Scientist: The binder covers a tyrosine-rich surface, made mostly of loops, on a protein-tyrosine-phosphatase from Bacteroidota.

The target sequence is: MKVLFVCLGNICRSPLAEAIFKEKLRQRGLAKNYVADSCGTSNYNLGDDPDPRTIRSARKNDIPIQHIARQLRDADFEEFDLILAMDANNLRNIQSRTRPEGRSKVKLMRSYDPSGEGDVPDPYYGNEKDFDEVFEILERSVENLIEQLTKTRAKS

The starting minibinder, 66 residues long, is: QLPKGDFSSEEELRQFYRDHLDRMRNMFGPEEIDEDRPPPSFNEEQRKAFEELLEYRERKLAELRR

In silico complex, binder last:
Amino acid sequence: MKVLFVCLGNICRSPLAEAIFKEKLRQRGLAKNYVADSCGTSNYNLGDDPDPRTIRSARKNDIPIQHIARQLRDADFEEFDLILAMDANNLRNIQSRTRPEGRSKVKLMRSYDPSGEGDVPDPYYGNEKDFDEVFEILERSVENLIEQLTKTRAKS
Amino acid sequence: QLPKGDFSSEEELRQFYRDHLDRMRNMFGPEEIDEDRPPPSFNEEQRKAFEELLEYRERKLAELRR
């Protein structure tokens, strides 16, 4: 199964979601069953590593993170089975590029948040507390996502 | 982090600028952001970030118009 995480710049939110997803799957012995990647709706940060504050947040939680920012491509809609937008603006942008048949695979990341739906806030102009909040939101949302994905696979 | 490449049109640059203003509004909570003036609610660091973004916009606009 192939999962794509999407935010605006691909440096603060979506690379962290990807990294958390990969690490949780590795800990469950499921890494070979999934492909994960991340990208941005914009071209603002092409070629960049994740934001240093994102890297520190991942490191504090023992999550390996390595990514080079890229923009969403038309081929991504064919390649990926599930596309997860960090916020409503990201979702609208992705849906404007999606043919109607493909819109069912595009969802908000926090549609998997057991604490309630909403946006993963953009921490770019924020401080360490804002990056810690983003980590907590992504961690619990990705955990529930994996639980749902593995439950479906267990039935097959 | 500001983009490293050049914008190919004024429309692209203005969209980049609006996206960054939206990021500031979402983080700092002002009801309204004037594209040319920082909200009165911004503190000194927030005002400086706004002014740096505005200076970037003007520099890139000048480059595009050459």

Colleague: The binder's first helix lies across target Leu8, Tyr44 and the loop around Tyr125. All structures and outcomes here come from computation, not measurement. Each step modifies the best design so far, the reference, and is compared with it.

Scientist: Binder Phe16, in helix 1, rests against target Tyr44 and shares a backbone hydrogen bond with it; binder Leu53, in helix 2, grazes target Tyr125. Is Phe16Ile with Leu53Pro favourable or unfavourable for binding?

Colleague: Unfavourable, by prediction, so the reference stays. No reliable bound arrangement emerges. Losing the ring or putting proline in a helix could each be responsible.

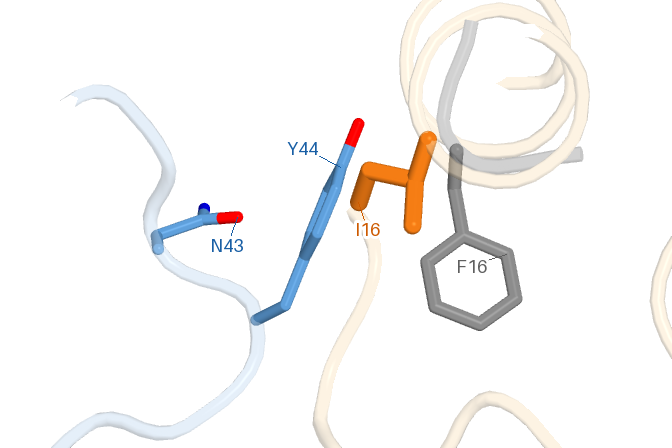
Phe16Ile is overlaid on the reference pose near target Asn43 and Tyr44, with the old side chain gray, the new one orange and target residues blue. Only one of the repeated predictions is pictured each time, with dashes for its possible hydrogen bonds; only those that persist from model to model count as bonds in the text.

Scientist: Binder Asp19, in helix 1, touches target Leu8 and Tyr44, hydrogen-bonding to the latter. Is the Asp19Leu variant predicted to bind more strongly?

Colleague: No, it appears comparable and isn't adopted. Leucine touches both residues without the hydrogen bond, while binder Phe16 loses its backbone bond and binder Arg23 its packing against target Asp122. Hydrophobic contact may offset those losses.

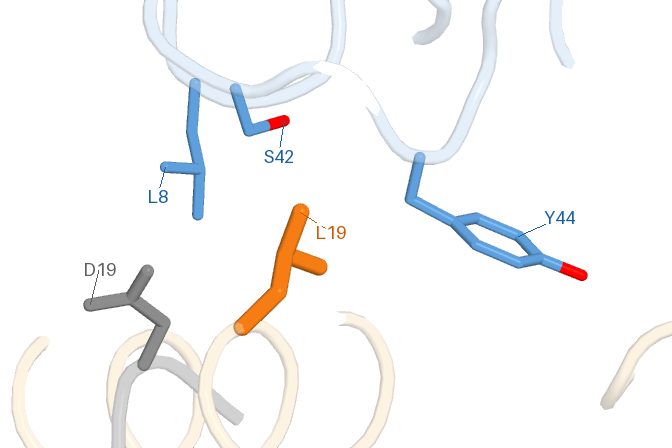
Asp19Leu is shown with target Leu8, Ser42 and Tyr44.

Scientist: Take that same aspartate and binder Phe28, which meets target Tyr125 from helix 1. Give me a call on Asp19Ser with Phe28Met: keep, cut, or indifferent?

Colleague: Cut; predicted binding worsens, and the binder's placement is uncertain. Serine may be too short, or methionine a poor substitute for a ring; this step can't separate them.

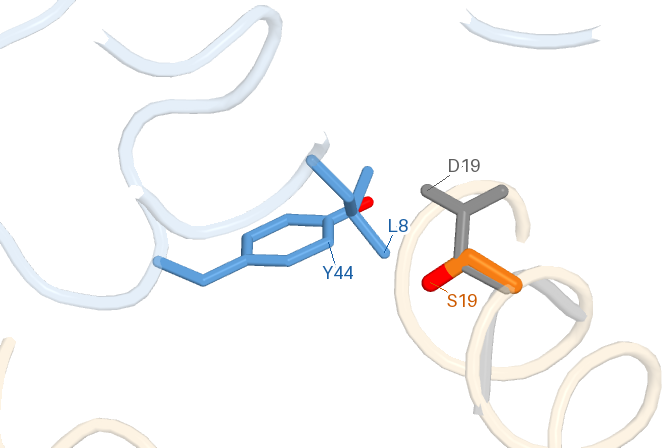
Asp19Ser is overlaid on the reference pose beside target Leu8 and Tyr44.

Scientist: Binder Gly5, in the opening loop, has no lasting target contact. State whether Gly5Met is favourable or unfavourable.

Colleague: Strongly favourable in the prediction, and it becomes the reference. Methionine lies against target Tyr44, probably covering ring surface that glycine cannot reach.

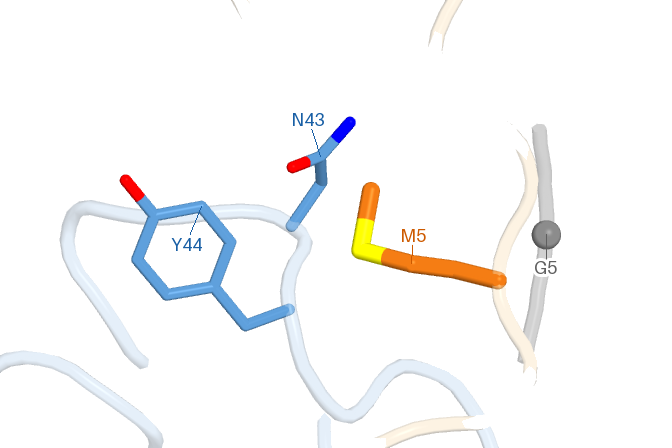
Gly5Met is shown with target Asn43 and Tyr44.

Scientist: Binder Asn26, in helix 1, also lacks a consistent target partner. Is Asn26Val predicted to bind more strongly?

Colleague: No, it appears to bind far more weakly, so it is dropped. There is no dependable pose to explain why, though valine's modest helix propensity might contribute in this sequence.

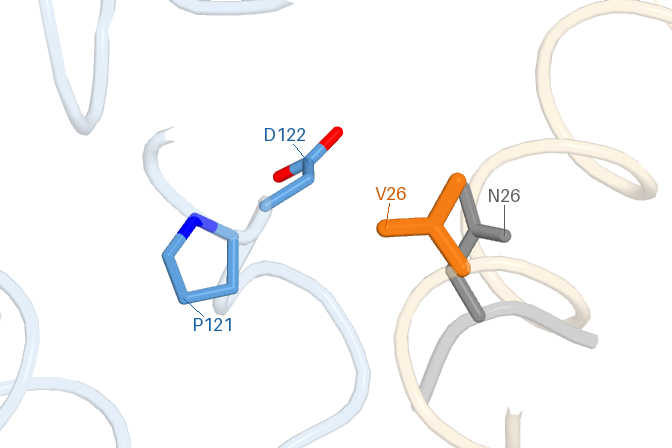
Asn26Val is shown near target Pro121 and Asp122.

Scientist: Binder Leu53 only brushes target Tyr125. Your call on Leu53Phe: keep, cut, or indifferent?

Colleague: Cut; computed binding worsens sharply, with no trustworthy placement. The bulkier ring may disturb how helix 2 fits against its neighbours.

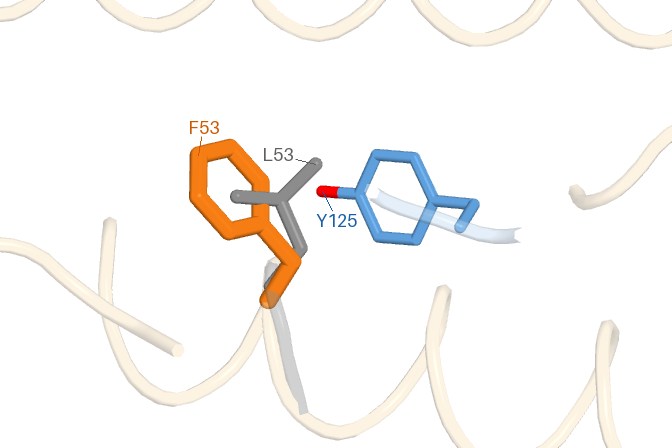
Leu53Phe is shown with target Tyr125.

Scientist: Binder Asp34 sits in the loop between the helices, without steady contact with the target. Is Asp34Pro favourable or unfavourable?

Colleague: Favourable, as modelled, and it joins Gly5Met in the reference. Proline doesn't engage the target either, but binder Glu12 gains a hydrogen bond to target Asn43. A stiffer loop may help position helix 1.

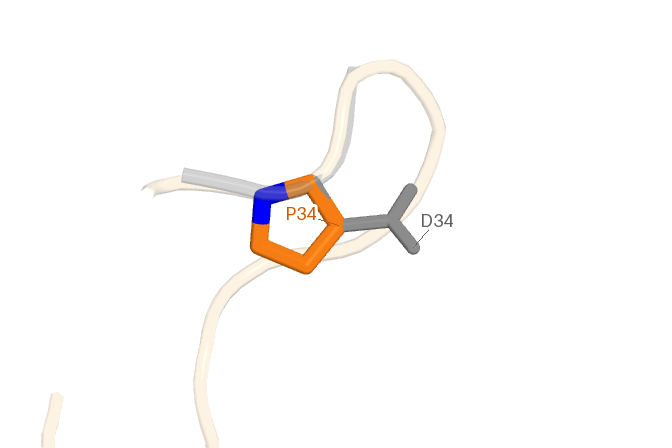
Asp34Pro is shown with no target residue close enough to draw.

Scientist: Back to binder Leu53, at the fringe of target Tyr125. Is Leu53Pro alone predicted to bind more strongly?

Colleague: No, it appears far weaker and is discarded. The complex is poorly defined. Proline lacks the backbone hydrogen a helix needs, so it likely disrupts helix 2.

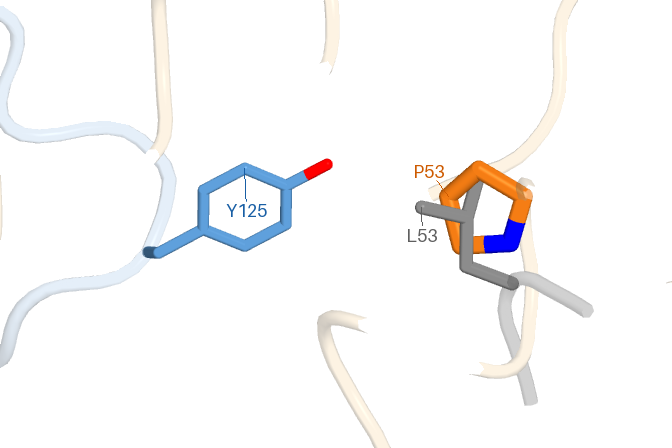
Leu53Pro is shown with target Tyr125.

Scientist: Next door, binder Leu54 makes no regular target contact. Keep, cut, or indifferent on Leu54Lys?

Colleague: Indifferent; predicted binding is flat, and the reference stands. Lysine finds no target partner either, and the position may be exposed enough to tolerate charge.

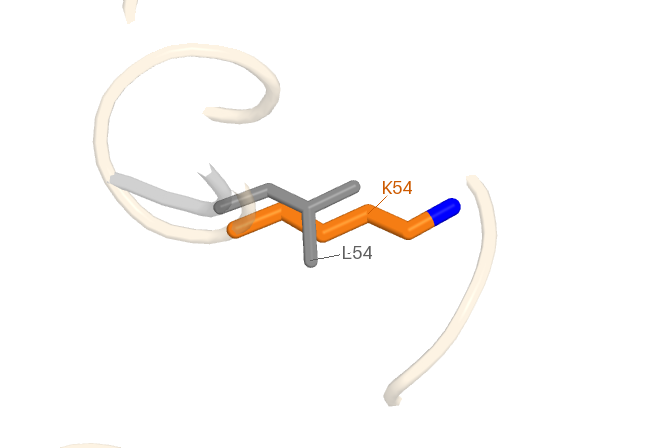
Leu54Lys is shown with no target residue within drawing range.

Scientist: Binder Met24, in helix 1, leans on target Tyr125. State whether Met24Phe is favourable or unfavourable.

Colleague: Unfavourable, by prediction, so methionine stays. Phenylalanine still meets that tyrosine, and binder Asn26 gains contact with target Asp122. However, binder Met27 leaves the tyrosine and binder Glu12 loses its bond to target Asn43. The rigid ring may shift the helix.

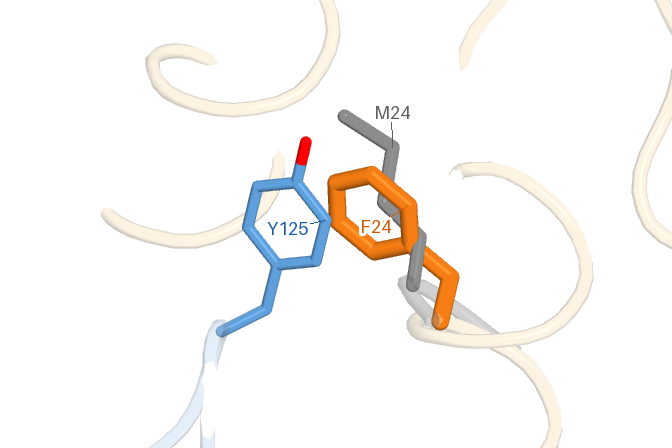
Met24Phe is shown with target Tyr125.

Scientist: Binder Asp6, in the opening loop, has no stable target contact, and binder Asn26 now skims target Asp122. Is Asp6Lys with Asn26Val predicted to bind more strongly?

Colleague: Yes, it appears to, and both replacements enter the reference. Valine settles against target Pro121, a plausible hydrophobic match, while lysine has no steady partner. Valine fares badly in the earlier design, so its effect seems to depend on binder Lys6, Pro34 or both. Neither replacement earns the credit alone.

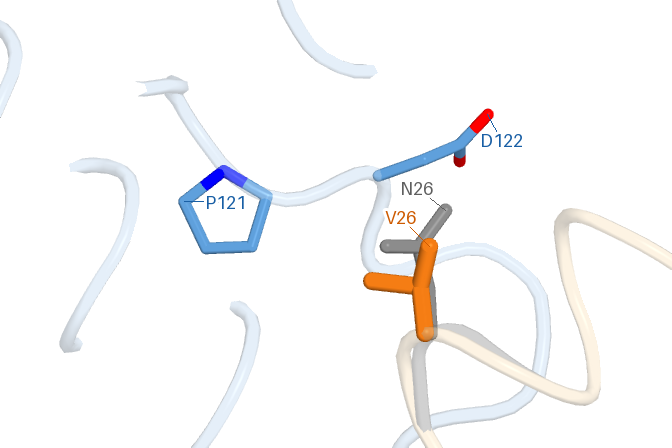
Asn26Val is shown with target Pro121 and Asp122.

Scientist: Binder Asp19 still touches target Leu8 and Tyr44 and hydrogen-bonds to the tyrosine. What's your call on Asp19Gln?

Colleague: Cut; expected binding worsens greatly. Glutamine retains the hydrogen bond and the leucine contact but stops packing against the tyrosine, which binder Pro3 now touches. Binder Phe16 loses its backbone bond, and binder Arg23 and Val26 lose packing against target Asp122 and Pro121, respectively. Since uncharged leucine is tolerated earlier, length seems a likelier problem than charge.

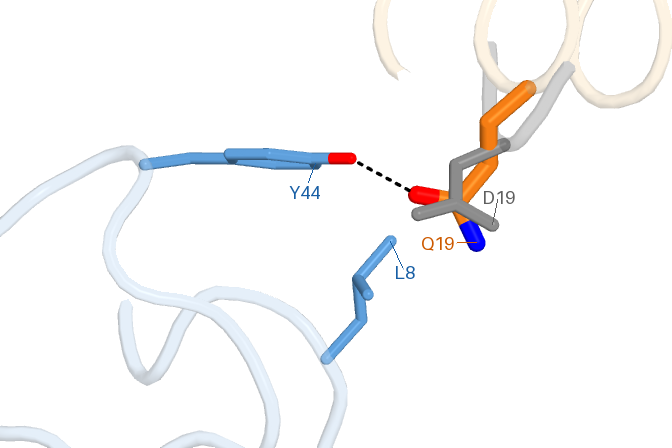
Asp19Gln is shown with target Leu8 and Tyr44.

Scientist: Binder Val26 rests on target Pro121. Is Val26Arg favourable or unfavourable?

Colleague: Unfavourable in the prediction, so valine remains. Arginine gives up that contact and approaches target Arg92, where the positive charges probably repel. Binder Asp19 also loses touch with target Leu8.

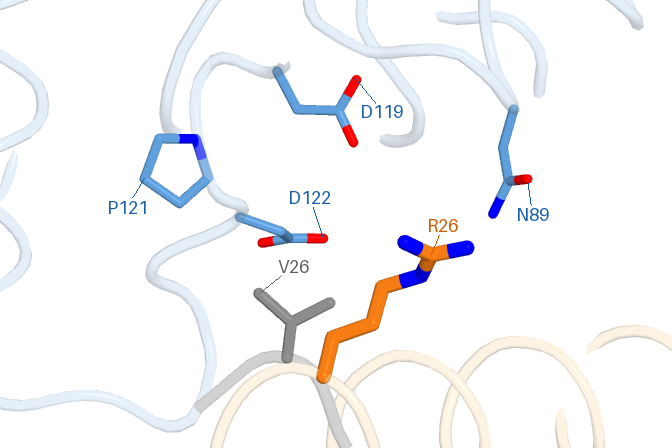
Val26Arg is shown with target Asn89, Asp119, Pro121 and Asp122.

Scientist: Binder Phe16 holds target Tyr44 by packing and a backbone bond, while binder Leu53 just reaches target Tyr125. Is Phe16Met with Leu53Pro predicted to bind more strongly?

Colleague: No, it appears far weaker, lacks a convincing pose and is set aside. The proline is damaging by itself, so this says little about methionine.

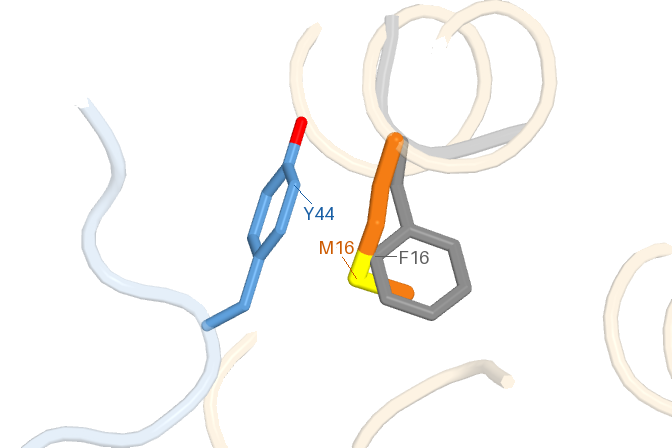
Phe16Met is overlaid on the reference pose beside target Tyr44.

Scientist: Binder Arg23, in helix 1, contacts target Leu8, Asp122, Tyr124 and Tyr125, forming a salt bridge with the aspartate. Give me a call on Arg23Gln together with Phe16Tyr, at the position against target Tyr44.

Colleague: Cut; predicted binding falls steeply. The new tyrosine preserves phenylalanine's contacts. Glutamine trades the salt bridge for a hydrogen bond and loses target Tyr124. Binder Glu12 and Met27 also let go of target Asn43 and Tyr125, respectively. The contacts suggest losing arginine matters more, but neither replacement is isolated.

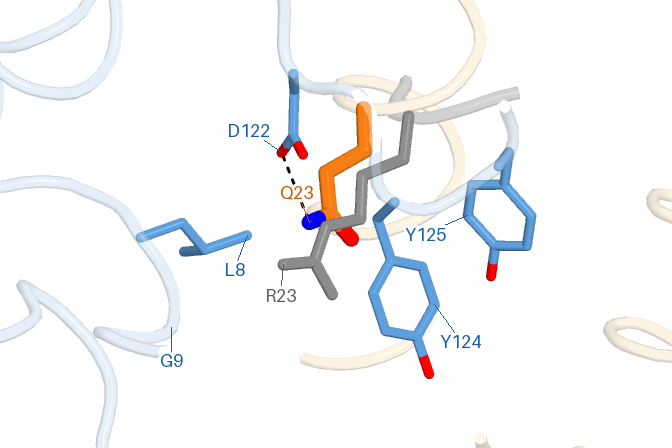
Arg23Gln is shown with target Leu8, Gly9, Asp122, Tyr124 and Tyr125.

Scientist: Binder Met5 lies against target Tyr44. State whether Met5Arg is favourable or unfavourable.

Colleague: Strongly unfavourable, as computed, and the reference holds. Arginine touches target Asn43 and Tyr44, and that tyrosine gains packing from binder Pro3 and a backbone bond with binder Gln15. Yet binder Val26 leaves target Pro121. The added contacts may not repay that loss and the cost of partly burying a charge.

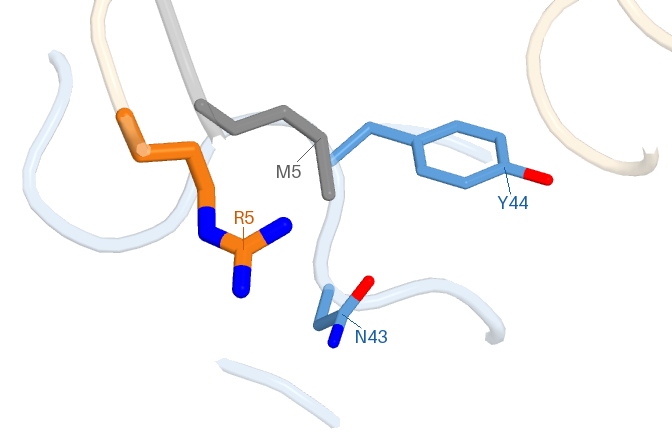
Met5Arg is shown with target Asn43 and Tyr44.

Scientist: Binder His20, in helix 1, nestles against target Tyr124 and Tyr125, hydrogen-bonding to the latter. Is His20Val predicted to bind more strongly?

Colleague: No, it appears much weaker, so histidine stays. The variant can't be placed reliably. Valine offers neither a flat ring nor a hydrogen-bonding side chain, which probably matters beside these tyrosines.

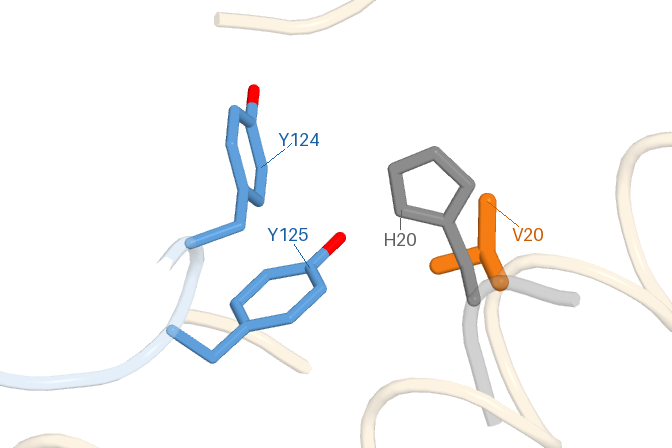
His20Val is shown with target Tyr124 and Tyr125.

Scientist: Binder Asp22, in helix 1, hydrogen-bonds to target Asn89. Keep, cut, or indifferent on Asp22Asn?

Colleague: Indifferent; modelled binding is flat, and aspartate is retained. Asparagine makes only glancing contact there, suggesting the bond contributes little, perhaps because water competes for it.

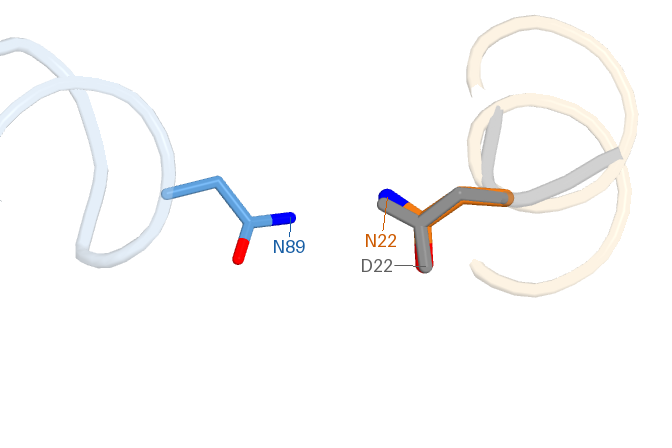
Asp22Asn is shown with target Asn89.

Scientist: Which design comes out best overall?

Colleague: The one carrying Gly5Met, Asp6Lys, Asn26Val and Asp34Pro. It is predicted to bind far better than the start, with a confidently modelled interface.

Its sequence is: QLPKMKFSSEEELRQFYRDHLDRMRVMFGPEEIPEDRPPPSFNEEQRKAFEELLEYRERKLAELRR

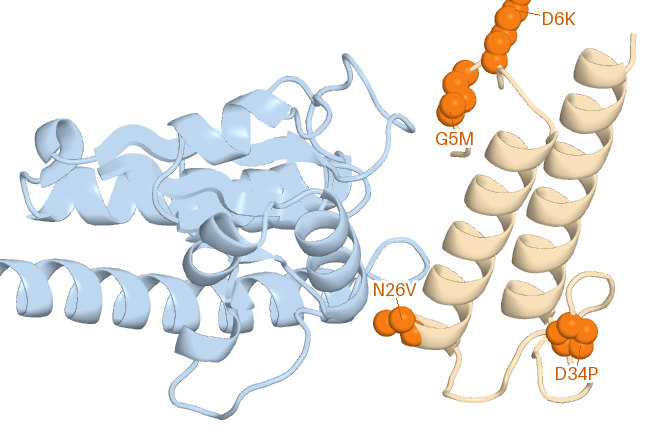
The whole final complex shows the target in pale blue and the binder in pale orange, with side chains that differ from the start as orange spheres.

Scientist: So what does this target want from a binder?

Colleague: Around target Tyr44, the predictions favour hydrophobic cover from binder Met5, the clearest single gain, alongside binder Phe16, whose ring is never tested alone. Binder position 19 accepts aspartate or leucine, both of which fit against target Leu8 and Tyr44.

Along the target loop from Pro121 to Gly126, they favour a hydrogen-bonding ring at binder position 20, flexible methionine at 24 and probably arginine at 23, opposite target Asp122. Binder Met27, Phe28 and Ala49 complete the nonpolar surround of target Tyr125. Valine suits binder position 26 in the company of Lys6 and the loop residue Pro34.

They argue against proline or phenylalanine at binder position 53, arginine at 5 or 26, glutamine at 19, valine at 20 and phenylalanine at 24. Overall, they favour covering the target's tyrosines while leaving both binder helices undisturbed, even at positions that hardly meet the target.